Side-chain changes in a nanobody against an anti-sigma F factor antagonist

The target was an anti-sigma F factor antagonist from Natranaerobiales, or possibly one domain of it: MDINVQKKGENLIVHLSGELDHHTSNLFREKIDRELKKGIYDNLVLDLSNLSFMDSSGIGAVLGRYKKIKSQNGQVFACGMNEQVKKLAEMSGLTKVINYYQNLSELERKL

The starting binder was a 123-residue nanobody: QVQLQESGGGLVQAGGSLRVSCAASGRTSDINTMAWFRQAPGKEREFLAAMDRSGSTLYGDSVRGRFTISRDYAKNSVDLQLDGLRPEDTAVYYCAAAHPLFPSDNEEMYLYWGQGTQVTVSS

Modelled complex:
């Protein structure tokens, strides 16, 4: 799993590649939490366009970061979900609490 | 948007039984899974039981066989029957709710939480 993080104004943009599952969720938690300690962000943006797979552990890790961002009056955005990831996100209710879009270009127009 | 209210806590002697209840209000149509956790002073929050709308359940290992979760889907409520209580079961008992289509012991899956109800088991 590769995680690339960039700060863009008040947005923390996170590019994920590979799989977000019980093997990789702690790496995701640690990386994002380290960045959140550096400051307050309006938006956490998850670019999932290169994410091939997610399981319930991955959903939990994303929801945990959503709770942290929401406690700072921020929002979570996501884009680029493949069919498997989108189905899991819908089944788990993640899509009821995040703002999601087809791709990063469309998402960035909403920021 | 979902509010949870626990009730039924109190003082009980060791070996006794207690029933804690949780009512959900607000936008409850989005809630699929309800769960119980507890937290004793100085300890991490511990998963006890969860049940989804289909009746599928999951129990924590420490309470399997002693605690029974049940739901009243018409009232959007969840109960936990606590049997064979011991002093180490003394804790604040929390109700939690989430959108997942299946029960989970991962507290991060639960977006809505009650304020808790105290259960105290005396020797």
């Amino acid at each position: 799993m590769d995680i690339n993080v960039q700060k863009k104004g008040e947005n923390l943009i996170v590019h994920l590649s590979g799989e977000l599952d019980h093997h990789t969720s702690n790496l995701f938690r640690e990386k994002i939490d380290r960045e959140l300690k550096k400051g307050i962000y309006d938006n956490l943006v998850l670019d999932l366009s290169n994410l091939s797979f997610m399981d319930s552990s991955g959903i939990g890790a994303v929801l945990g970061r959503y709770k942290k961002i929401k406690s700072q009056n921020g929002q979570v955005f996501a884009c680029g979900m493949n069919e498997q990831v989108k189905k899991l996100a819908e089944m788990s209710g993640l899509t009821k609490v995040i703002n999601y879009y087809q791709n990063l270009s469309e998402l960035e127009r909403k920021l | 948007q979902v509010q949870l209210q626990e009730s039924g806590g109190g003082l009980v002697q060791a070996g006794g039984s207690l029933r804690v209840s949780c009512a959900a209000s607000g936008r409850t149509s989005d809630i699929n899974t309800m769960a119980w956790f507890r937290q004793a002073p100085g300890k991490e929050r511990e998963f006890l039981a969860a049940m989804d709308r289909s009746g599928s359940t999951l129990y924590g290992d420490s309470v399997r066989g002693r605690f029974t979760i049940s739901r009243d889907y018409a009232k959007n409520s969840v109960d936990l029957q606590l049997d064979g209580l011991r002093p180490e079961d003394t804790a604040v008992y929390y109700c939690a709710a989430a959108h997942p289509l299946f029960p989970s012991d991962n507290e991060e899956m639960y977006l809505y939480w009650g304020q808790g109800t105290q259960v105290t088991v005396s020797s």

The site was largely helical, and the nanobody, numbered sequentially here, met it mainly through CDR3. In that loop, H99, L101, F102 and M109 lay against target K96, M91, S56 and I59, respectively, and L111 against target Y66 and K67. Binder E108 formed salt bridges with target R29 and R65, while D30 in CDR1 paired with target K96.

All structures and effects on binding described here came from computation, not experiment. Each design was made from the best one so far, called the reference, and compared with it.

The first design combined L101K and L111I in the binder and ranked lower than the start. The leucines had rested on target M91 and on target Y66 and K67. The variant could not be placed reliably, so neither swap could be singled out, and the start remained the reference.

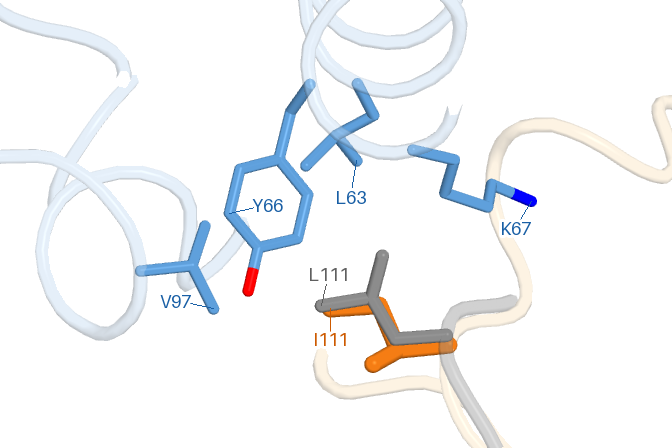
L111I near target L63, Y66, K67 and V97, with the old side chain gray, the new one orange and target residues blue. Here and below, any dashes link polar atoms that lie close in one sampled model; the text follows the consensus of the predictions, so the two can differ.

P100L with Y110F was favored by the calculation and became the reference. Proline had only grazed target M91 and S92, whereas leucine settled against S92. Position 110 kept its backbone hydrogen bond to target K67, which did not need the tyrosine hydroxyl. Closer packing or a freer backbone at 100 may have helped, although the swaps were not separated.

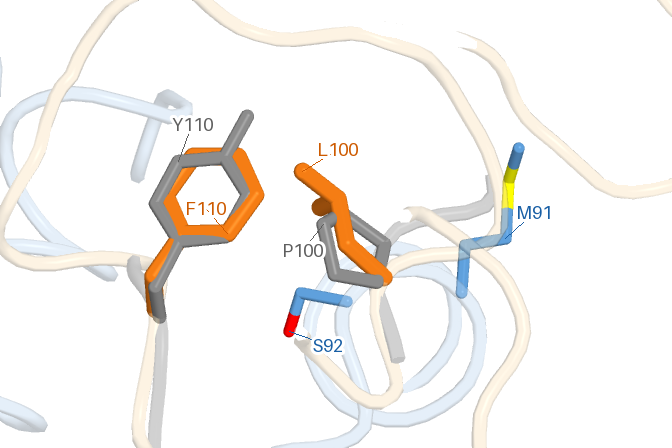
P100L and Y110F, with target M91 and S92.

L100S and L101R together ranked higher still, and both were carried forward. Serine stayed against target S92 and added a hydrogen bond between their backbones. Arginine retained leucine's packing and backbone bond with target M91, and also bonded to the backbone of target E90. Elsewhere, binder F102 gained contact with target S92, and binder L111 with target L63. The pair seemed to seat the loop more closely.

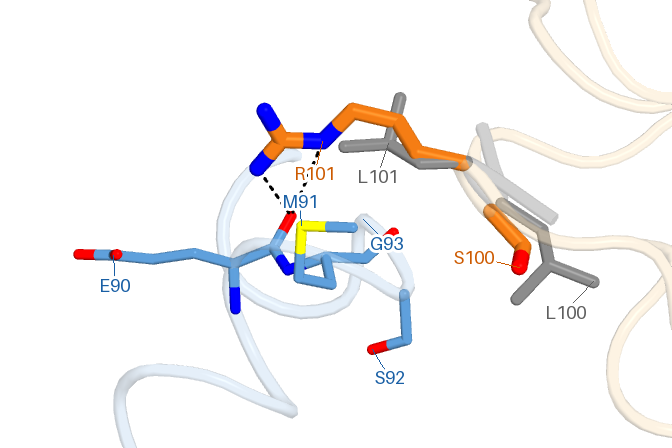
L100S and L101R beside target E90, M91, S92 and G93.

The calculation strongly disfavored N106T with L111Y. Position 106 was marginal with either residue. Tyrosine at 111 still met target Y66 and K67 but lost leucine's contacts with target L63 and V97, suggesting that the ring fitted this nonpolar patch poorly. A new backbone hydrogen bond from binder E108 to target K67 did not compensate.

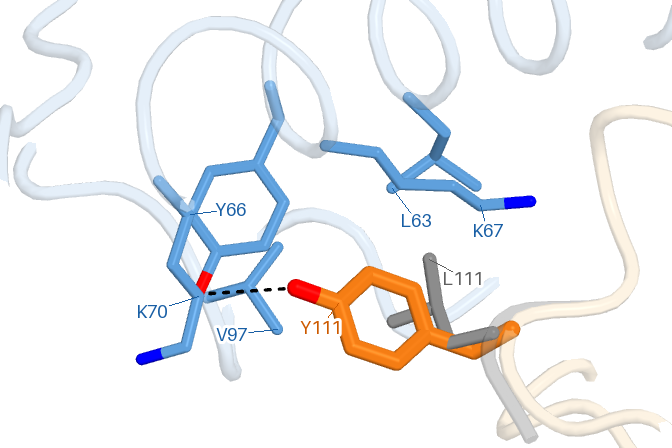
L111Y among target L63, Y66, K67 and V97.

A design carrying S100R and N106Y ranked far lower and gave no dependable pose. Serine had fitted closely against target S92, while asparagine had only skirted target R29, S56, S57 and G60. Both replacements were bulkier, so crowding at either position was possible.

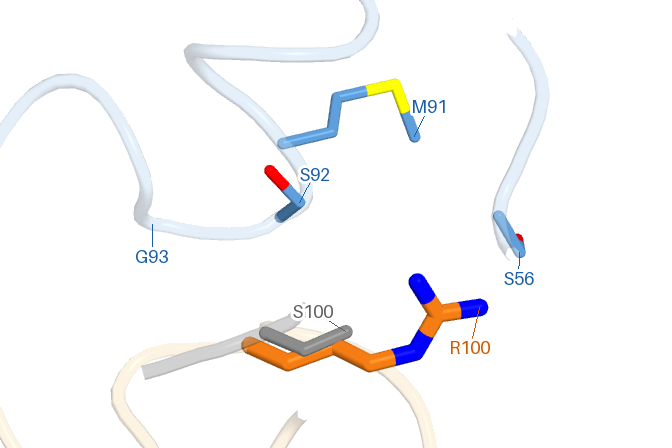
S100R near target S56, M91, S92 and G93.

S100N paired with E108H was expected to hurt binding greatly. Again the placement was uncertain. Histidine lacked the negative charge with which glutamate had engaged target R29 and R65, a plausible cost, but the loss of serine beside target S92 could also have contributed.

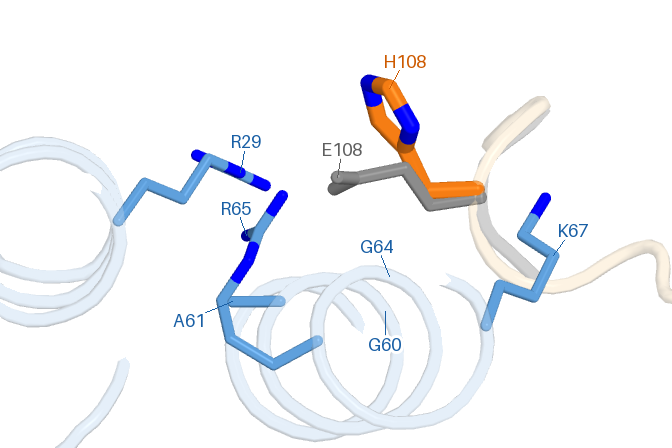
E108H, laid onto the earlier design's pose, near target R29, G60 and R65.

The single swap H99Y was expected to help binding and gave the new reference. Tyrosine preserved histidine's contacts with target G93 and K96 and extended to target V97. Its larger ring probably covered more nonpolar surface, with glycine's lack of a side chain allowing a close approach.

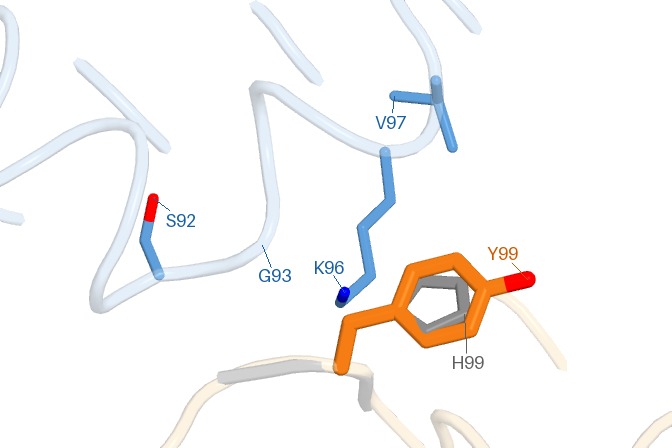
H99Y against target G93, K96 and V97.

M109S, also made alone, ranked far below this reference. Methionine had reached target I59, whereas serine merely brushed target G60 and L63. A short polar side chain apparently could not replace a long hydrophobic one against isoleucine.

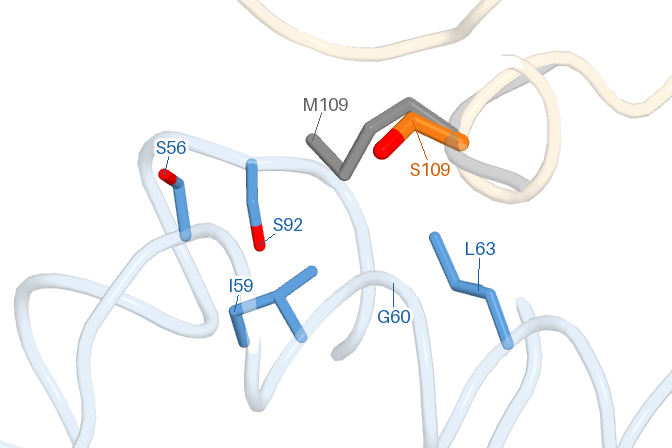
M109S near target I59, G60 and L63.

On its own, S100K was heavily disfavored by the calculation. No reliable pose emerged to succeed the one in which serine had bonded to target S92. Since leucine had been accommodated here earlier, size alone was an incomplete explanation. Lysine's length and charge may have suited this close approach poorly.

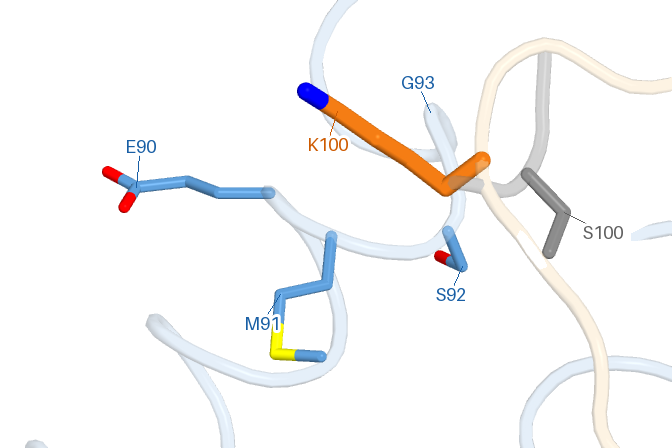
S100K near target E90, M91, S92 and G93.

Combining D30E with F102R was expected to hurt binding severely. Glutamate maintained aspartate's packing and salt bridge with target K96. Phenylalanine, however, had nestled among target S56, L88, M91 and S92, and arginine kept only a faint contact with M91. The loss of the ring from this partly hydrophobic hollow was the likelier cause.

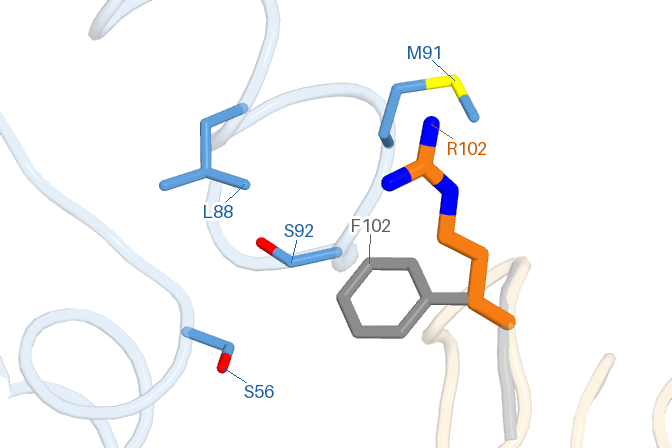
F102R beside target S56, L88, M91 and S92.

With Y99T and L111I, the design ranked much lower. Threonine hydrogen-bonded to the backbone of target S92 and G93 but no longer reached target V97. Isoleucine lay on target L63 instead of Y66 and K67, and binder F102 lost its packing on target M91. The new polar bonds apparently did not offset the lost packing.

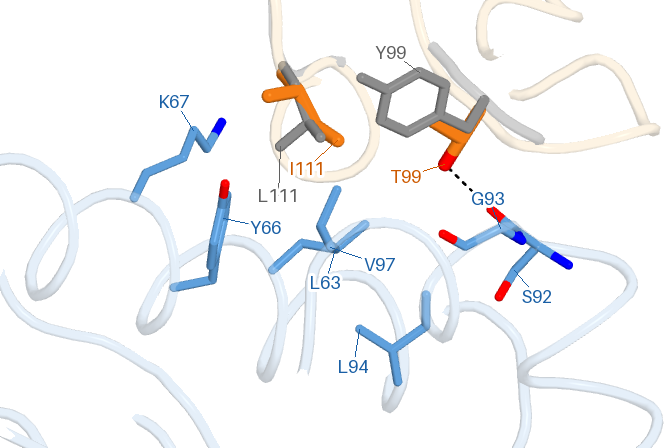
Y99T and L111I, with target L63, Y66, K67, S92, G93 and V97.

R101W was disfavored by the calculation. Tryptophan made the same packing contact and backbone bond with target M91 as arginine, so the contacts did not explain the decline. Arginine's charge may have suited nearby target E90, although its earlier bond to that residue's backbone was not evident in the current reference.

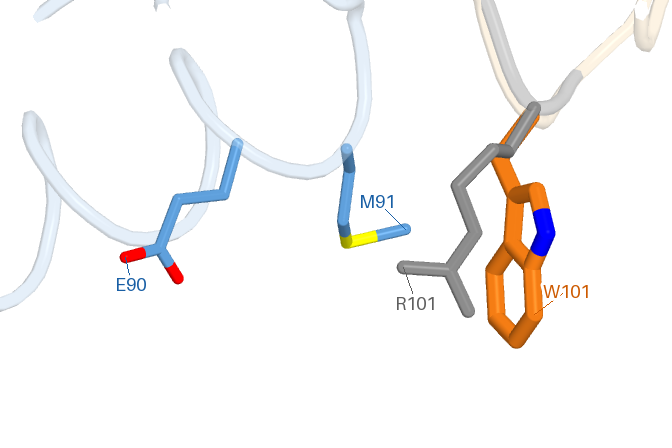
R101W beside target E90 and M91.

For D30T with R101Y, the calculation gave a far lower rank. Tyrosine also preserved the interactions with target M91, but threonine, being uncharged, lost the salt bridge to target K96 and made no lasting contact. That loss could have added to a cost of replacing arginine with a ring.

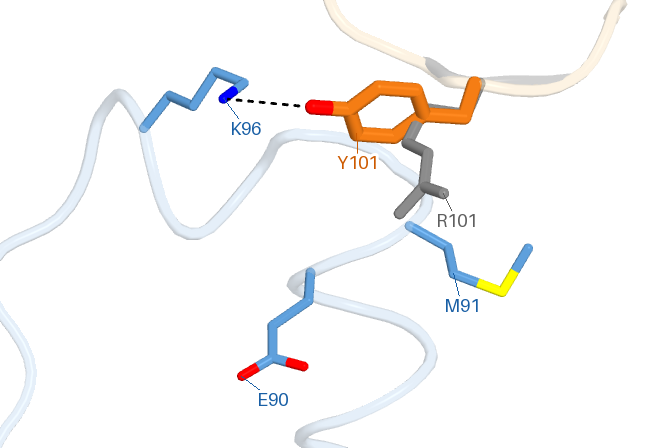
R101Y near target E90, M91 and K96.

F102V and L111Q were together expected to hurt binding substantially. Valine withdrew from phenylalanine's hollow, just skimming target M91. Glutamine gave up leucine's packing on target Y66 and K67 for a slight touch on target L63. Either loss of hydrophobic contact could have accounted for the result.

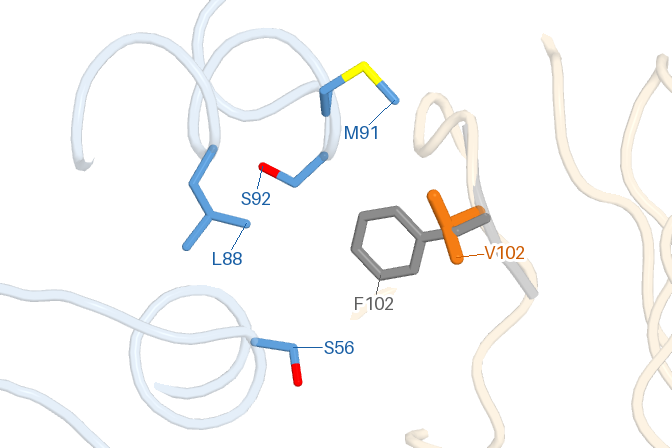
F102V near target S56, L88, M91 and S92.

Y99F accompanied by F102L was strongly disfavored as well. Phenylalanine at 99 reproduced tyrosine's contacts with target G93, K96 and V97. Leucine at 102 sat only loosely among target S56, L88, M91 and S92, which pointed to that position as the weakness.

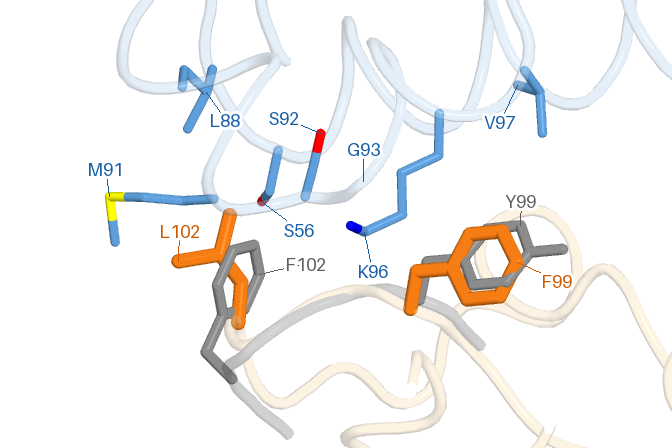
Y99F and F102L, with target S56, L88, M91, S92, G93, K96 and V97.

F102L alone ranked far lower than the reference. Leucine held no persistent contact where phenylalanine had packed, suggesting that the hollow called for a broad, flat ring as well as hydrophobicity. This swap was sufficient for a large decline, leaving the effect of Y99F unresolved.

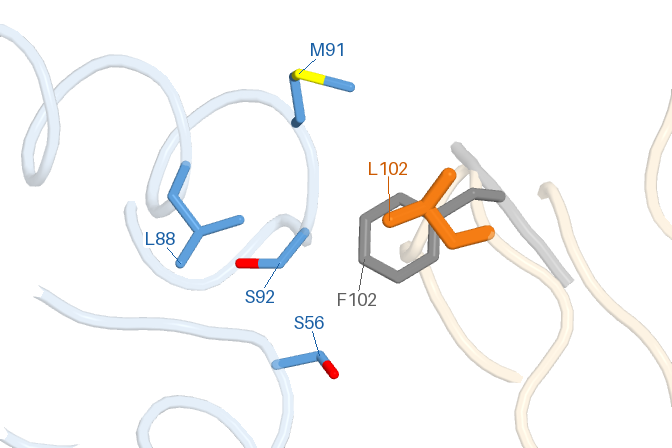
F102L near target S56, L88, M91 and S92.

The best design overall was the one completed by H99Y. It differed from the start by H99Y, P100S, L101R and Y110F, ranked far higher, and had a confidently predicted interface.

Its sequence was: QVQLQESGGGLVQAGGSLRVSCAASGRTSDINTMAWFRQAPGKEREFLAAMDRSGSTLYGDSVRGRFTISRDYAKNSVDLQLDGLRPEDTAVYYCAAAYSRFPSDNEEMFLYWGQGTQVTVSS

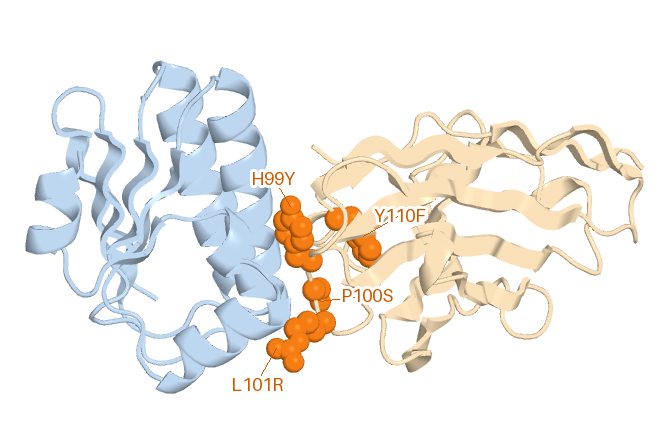
The final complex, with the target pale blue, the binder pale orange and side chains that differ from the start as orange spheres.

For this target, the predictions favored a CDR3 with an aromatic ring at 99 over target G93, K96 and V97, phenylalanine at 102 against target L88 and M91, and methionine at 109 on target I59. Single swaps supported these choices. Serine at 100 and arginine at 101 were preferred along target M91 and S92, where the two backbones met. On evidence from paired swaps only, the predictions also favored leucine at 111 against target Y66 and K67, and acidic residues at 30 and 108, facing target K96 and target R29 and R65, respectively. Position 110 bonded through its backbone with either tyrosine or phenylalanine. The changes to avoid, by the same calculations, were a long basic residue at 100, a bulky ring at 101, a smaller or charged residue at 102, and a short polar one at 109.